# Tuning a minibinder against an unannotated bacterial protein

Our target was an unannotated protein from bacteria.

Target sequence: MSTTPVIAVNDIGSAEDFLAAIEGTIRNFNDGDLVTGTIVQVGREEVLVDIGYKTEGVIPSRELSIRHDVDPHEIVKVGESIEALVLQKEDKEGRLILSKKRAQYERAWRDIEGK

Starting minibinder: SREKRRIIEFLIRRIRFLRRLVKIEEDKERIQIYYDIMFVLMAMLQALLSDPEGREILRELRRENQ

Backbone model:
Amino acid sequence: MSTTPVIAVNDIGSAEDFLAAIEGTIRNFNDGDLVTGTIVQVGREEVLVDIGYKTEGVIPSRELSIRHDVDPHEIVKVGESIEALVLQKEDKEGRLILSKKRAQYERAWRDIEGK
Amino acid sequence: SREKRRIIEFLIRRIRFLRRLVKIEEDKERIQIYYDIMFVLMAMLQALLSDPEGREILRELRRENQ
Repeated sequence: MSTTPVIAVNDIGSAEDFLAAIEGTIRNFNDGDLVTGTIVQVGREEVLVDIGYKTEGVIPSRELSIRHDVDPHEIVKVGESIEALVLQKEDKEGRLILSKKRAQYERAWRDIEGK
Repeated sequence: SREKRRIIEFLIRRIRFLRRLVKIEEDKERIQIYYDIMFVLMAMLQALLSDPEGREILRELRRENQ
């Protein structure tokens, strides 16, 4: 879970200032959204992605490639920019669950449609 | 050929149908099943589009659906 958006209004000033601050810190990621992020850590079971706006995502290894049993280190590298699709808004630790595999499919479909 | 065009049209139509199901489905296991099916259909479609005849058919279909 991200910030506590109900931090007392009087700490931020007027209601308008409070609403603006909330909008600046609230993450608006929905299931099915395409996001771009930077690989920050590659593990055997998952890959961590920095999406910006103090938001972190995780790609389970099964969501990196259609091939089974592929070592994530062979697919992505730290510092690489990637596109992923949001599977779930956040896990128990407040991270987005992402899929590189679904994102690649969505790109292929857009190419088929000519968009 | 007519046969290749019919297959391409079928695959595209089936993918579109599954994409509509994904948009209204809330069960993540069912969504995964729909995606797994679409992955197979996309692979078949891309194989058919790998040559000039398939690509021309796709261009024709795009113009007809504009």

Every structure and binding outcome you will meet here was predicted by computation, and none was measured.

## 1. F to H at position 39

Let's begin in the binder's second helix, where F to H at position 39 was predicted to be very harmful. The phenylalanine had rested against target K101 and Y105, and the mutant could not be placed on the target with confidence. Histidine is smaller and more polar, so this patch probably needed a hydrophobic ring. The parent sequence stood.

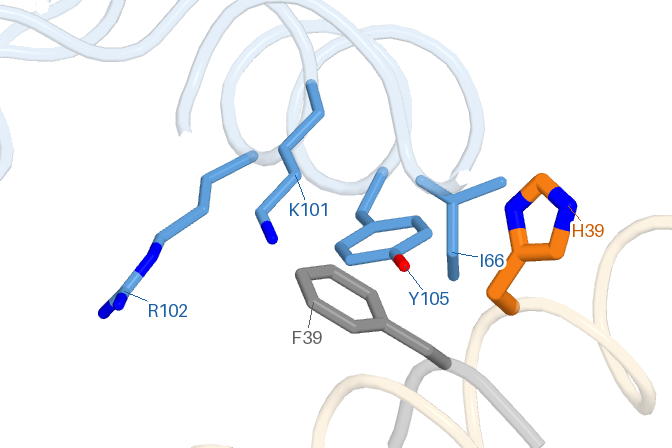
F to H at position 39, with the old side chain in gray, the new one in orange, and target I66, K101, R102 and Y105 in blue. In every panel, a dashed line is a polar contact in that particular model; the text goes by what most predictions agree on, which may be fewer bonds.

## 2. L to A at position 49

Farther along that helix, L to A at position 49 left predicted binding about the same. The leucine had touched target I112, whereas alanine made no lasting contact, and binder R62 now leaned on target E113. The leucine seemed dispensable, but the substitution was not kept.

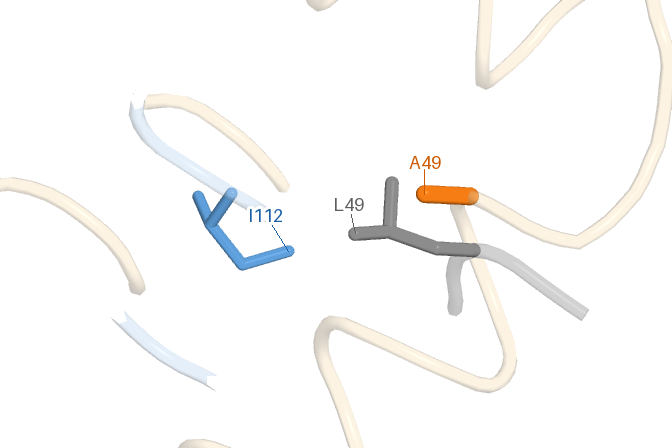
L to A at position 49, with target I112.

## 3. Y to E at position 35

With Y to E at position 35, also in the second helix, predicted binding was weaker. The tyrosine had lain against target R102 and Y105 and hydrogen-bonded to E106. Glutamate traded all that for a salt bridge to R102, while binder Q32 lost its hydrogen bond there. A charge pair apparently could not replace the ring, and the mutant was dropped.

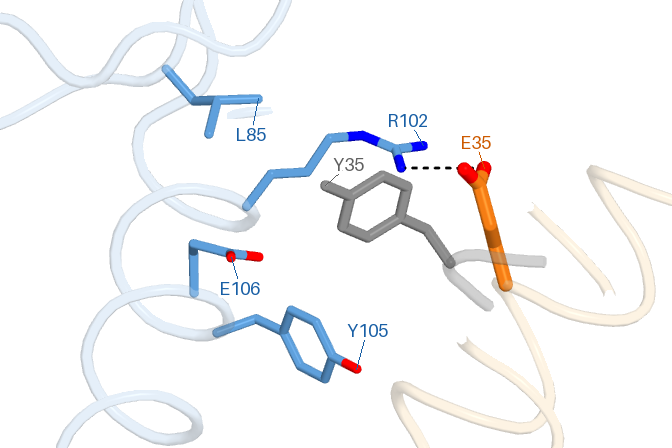
Y to E at position 35, with target L85, R102, Y105 and E106.

## 4. M to W at position 38

One turn along, M to W at position 38 was predicted to be harmful. Methionine had touched only target Y105, and tryptophan reached E106 and W109 as well. But consider its neighbors: binder Y35 lost its hydrogen bond to target E106, and binder M42 came off target Y105. The bulky ring may have crowded them, so methionine stayed.

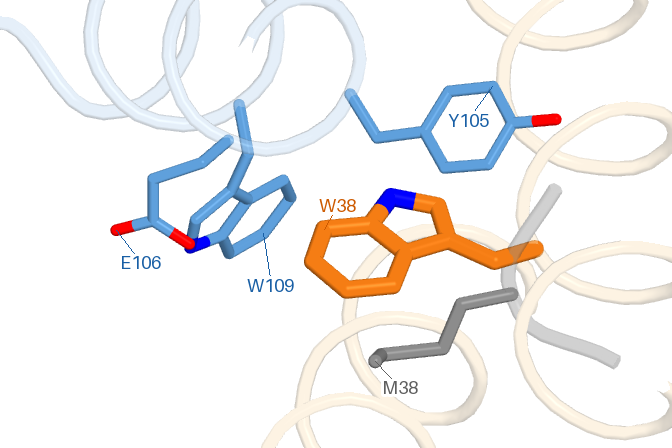
M to W at position 38, with target Y105, E106 and W109.

## 5. Q to D at position 32

Early in the second helix, Q to D at position 32 was predicted to be helpful. A hydrogen bond to target R102 became a salt bridge. A negative charge plausibly suited this basic patch, and here it cost no aromatic ring. This mutant became the parent sequence.

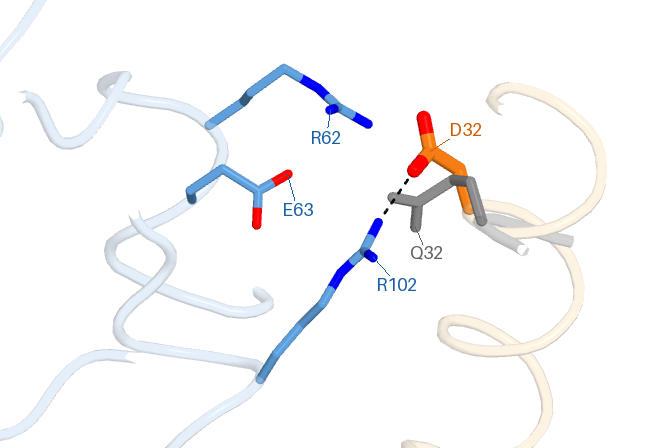
Q to D at position 32, with target R62, E63 and R102.

## 6. M to I at position 42

What about M to I at position 42, midway along the second helix? Predicted binding was much weaker. Methionine had spanned target Y105, A108, W109 and I112, while isoleucine held only Y105. Both are hydrophobic, so the likely problem was shape, with the shorter, branched side chain lacking reach. The substitution was discarded.

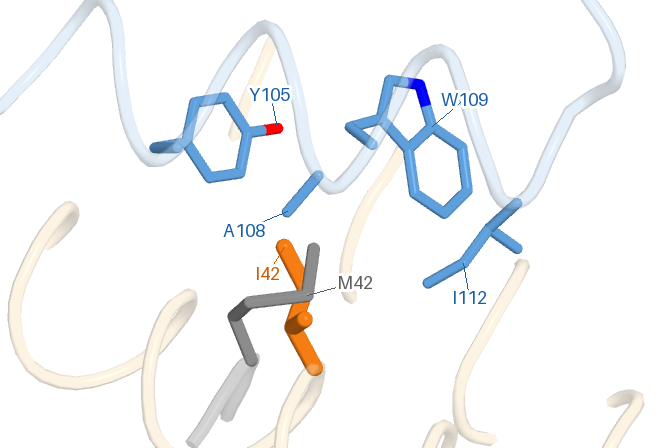
M to I at position 42, with target Y105, A108, W109 and I112.

## 7. I to Q at position 15

Over in the first helix, I to Q at position 15 made predicted binding stronger. Glutamine kept isoleucine's contact with target W109 and added a hydrogen bond to target Y105, as binder R19 gave up its own. At target I112, binder I12 came into contact and binder L49 withdrew. The amide may have suited a spot beside the tyrosine's hydroxyl, and Q15 joined D32 in the parent sequence.

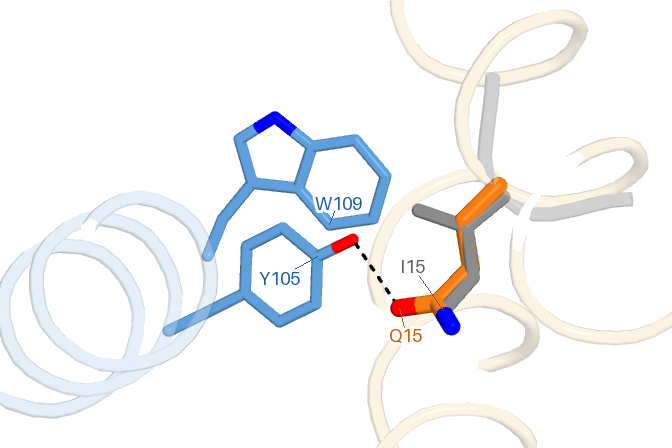
I to Q at position 15, with target Y105 and W109.

## 8. L to H at position 45

Back in the second helix, L to H at position 45 was predicted to be harmful. Both side chains touched target I112, so the contact itself survived. My reading is that a polar ring made a poorer partner for that hydrocarbon side chain. Leucine was retained.

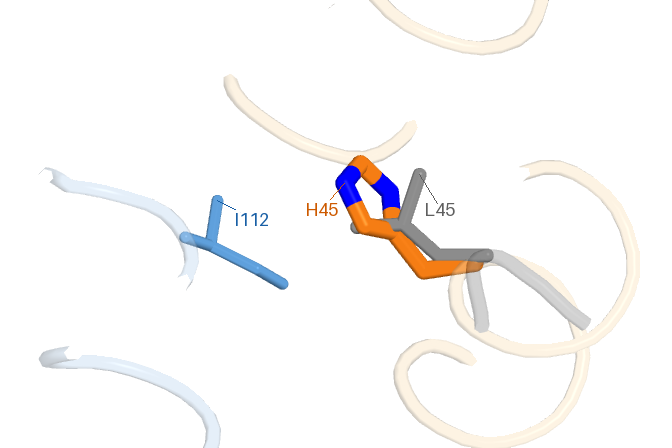
L to H at position 45, with target I112.

## 9. R to H at position 62

In the binder's third helix, R to H at position 62 was predicted to be harmless. Arginine had hydrogen-bonded to the target backbone at D111 and I112, and histidine kept only the bond to I112. The D111 bond therefore looked expendable in this mutant. The parent sequence did not change.

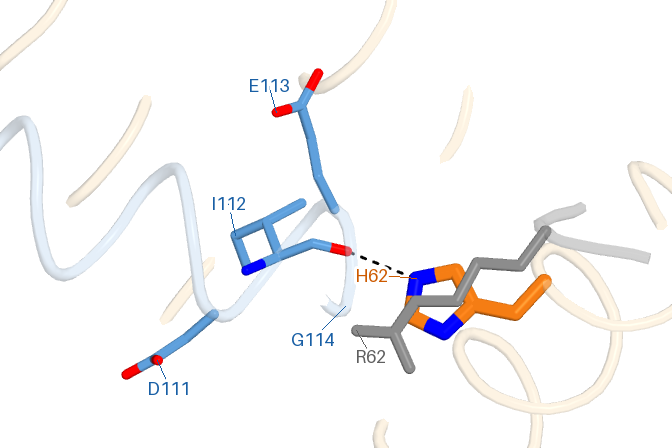
R to H at position 62, with target D111, I112, E113 and G114.

## 10. Y to R at position 35

For Y to R at position 35, predicted binding was weaker. Arginine still lay against target R102, but that brought positive charges together, and the tyrosine's contacts with target Y105 and E106 were gone. Both repulsion and the missing ring could have contributed. The mutant was set aside.

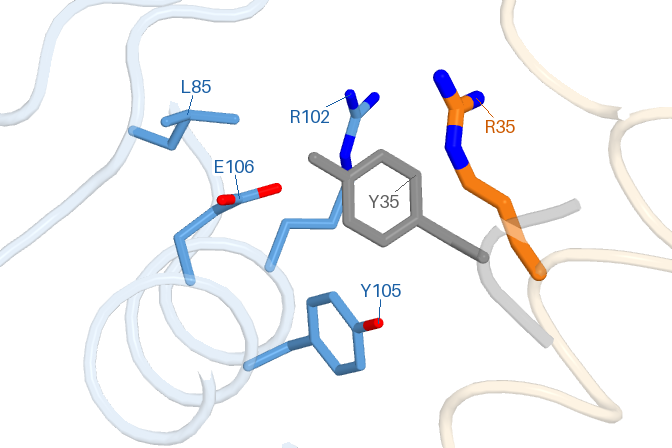
Y to R at position 35, with target L85, R102, Y105 and E106.

## 11. K to I at position 28

Near the start of the second helix, K to I at position 28 made little difference to predicted binding. Lysine had only grazed target L87 and Q88, and isoleucine found no regular partner. There was seemingly little to lose, and the substitution was not adopted.

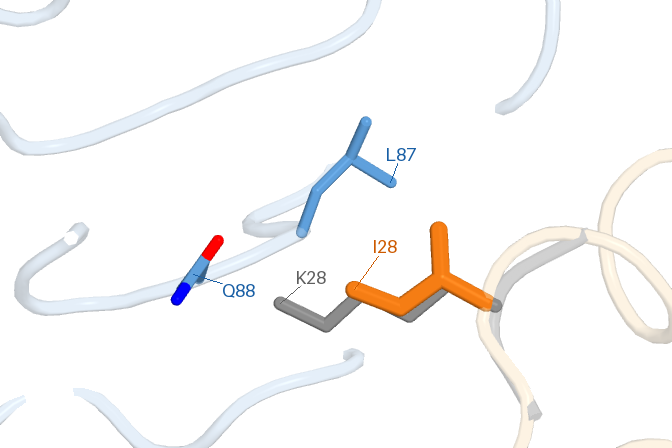
K to I at position 28, with target L87 and Q88.

## 12. D to H at position 36

In the same helix, D to H at position 36 was predicted to be harmless. Aspartate had made no consistent contact, whereas histidine settled against I66 in a target loop and hydrogen-bonded to its backbone. Meanwhile, binder Y35 lost its bond to target E106. The new contacts brought no clear gain, and the parent sequence stayed.

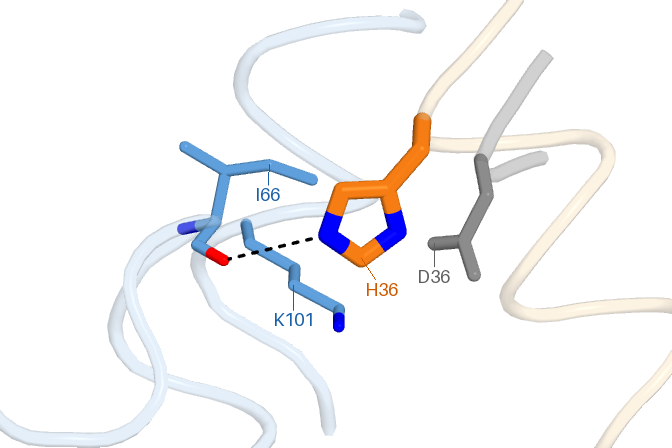
D to H at position 36, with target I66 and K101.

## 13. R to W at position 62

With R to W at position 62 of the binder, predicted binding was essentially unchanged. The backbone hydrogen bonds shifted from target D111 and I112 to I112 and E113, and the ring rested on both of those. Elsewhere, binder I12 left target I112 and binder Y35 lost its bond to target E106. Gains and losses may have balanced, and arginine remained.

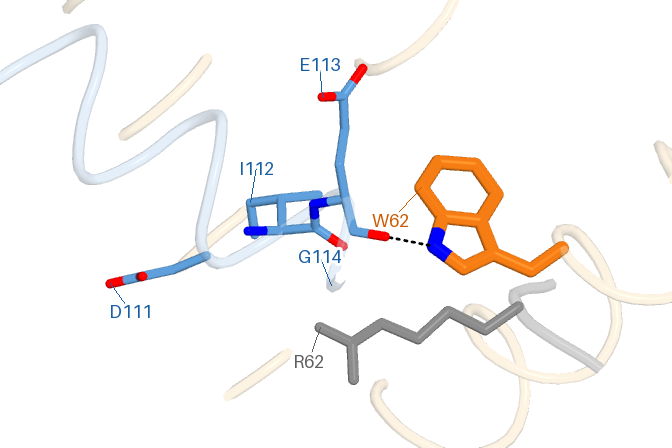
R to W at position 62, with target D111, I112, E113 and G114.

## 14. K to E at position 28

Reversing a charge, K to E at position 28 was predicted to be helpful. Where lysine had brushed target L87 and Q88, glutamate formed a salt bridge with the target's own R62. Binder F39 also gained target Q104, although binder Y35 lost its bond to target E106. Since isoleucine had been neutral here, the benefit probably came from adding the acid more than from removing lysine. E28 entered the parent sequence.

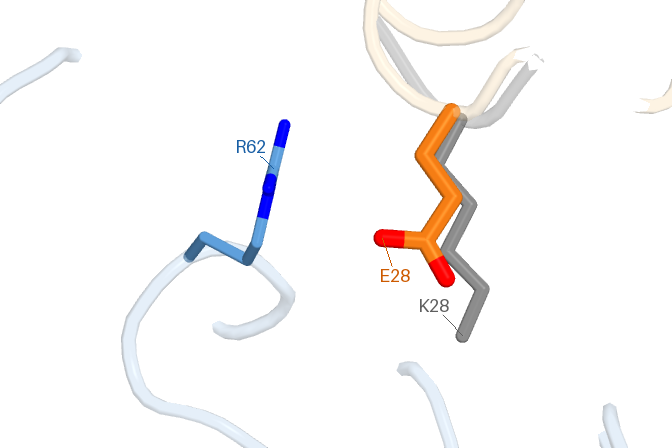
K to E at position 28, with target R62 and the old binder overlaid on the new pose.

## 15. R to Q at position 62

After R to Q at position 62 of the binder, predicted binding was weaker. Glutamine kept the backbone bond to target I112 and lost the one to D111. Recall that histidine had done the same without penalty, so these contacts did not explain the difference. The mutant was not kept.

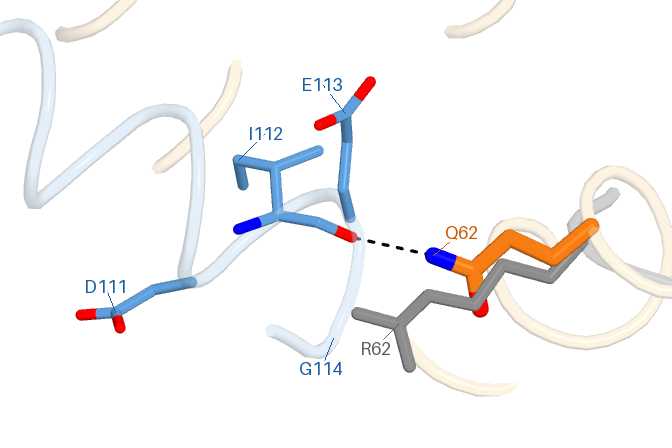
R to Q at position 62, with target D111, I112, E113 and G114.

## 16. Y to E at position 35

Repeated on the updated parent sequence, Y to E at position 35 was predicted to be very harmful. Glutamate again bridged to target R102 and gave up the ring's contact with Y105. This time, binder R19 also came off target Y105, and binder D32 lost a salt bridge to target R62. Another acid near binder E28 and D32 may have upset their charge pairing. Tyrosine stayed.

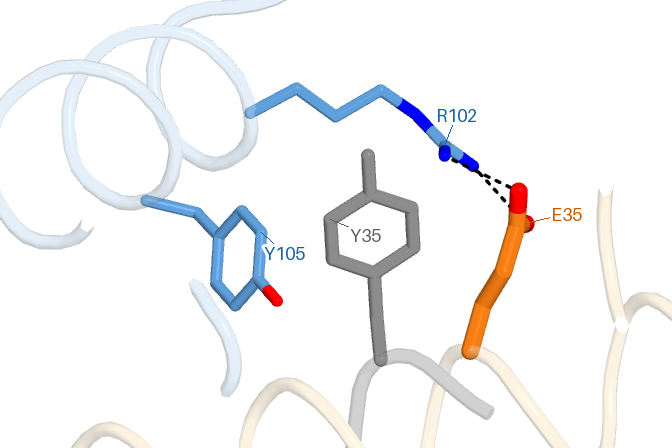
Y to E at position 35, with target R102 and Y105.

## What the target wanted

The best design combined I to Q at position 15, K to E at position 28 and Q to D at position 32. Its predicted binding was much stronger than the starting design's, and its interface was modelled with confidence.

Final sequence: SREKRRIIEFLIRRQRFLRRLVKIEEDEERIDIYYDIMFVLMAMLQALLSDPEGREILRELRRENQ

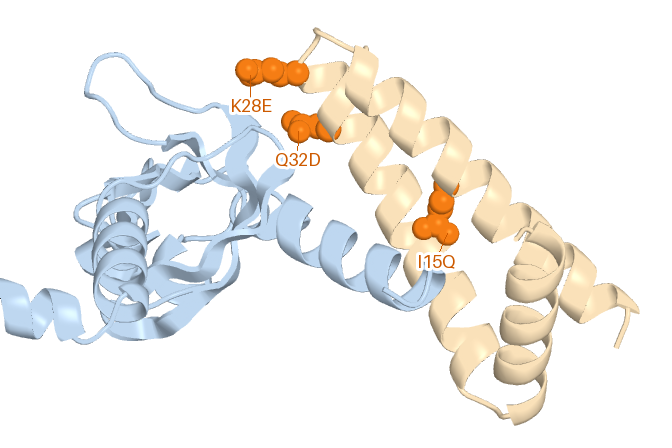
The whole final complex, with the target in pale blue, the binder in pale orange and the side chains that differ from the start as orange spheres.

So what should you take away? The predictions favored a hydrophobic face against the target helix bearing Y105, W109 and I112. On the binder, that meant aromatic Y35 and F39, flexible M38 and M42, and nonpolar L45. Alongside them, binder Q15 supplied a hydrogen bond to target Y105, and acids at binder positions 28 and 32 met the basic patch formed by target R62, K101 and R102. Binder position 49 tolerated alanine, and position 62 accepted histidine or tryptophan, though not glutamine.

The predictions argued against a charge at binder position 35, histidine at 39 or 45, a bulky ring at 38 and a shorter, branched side chain at 42. They favored preserving the central packing and adding well-matched polar and charged partners around its edge.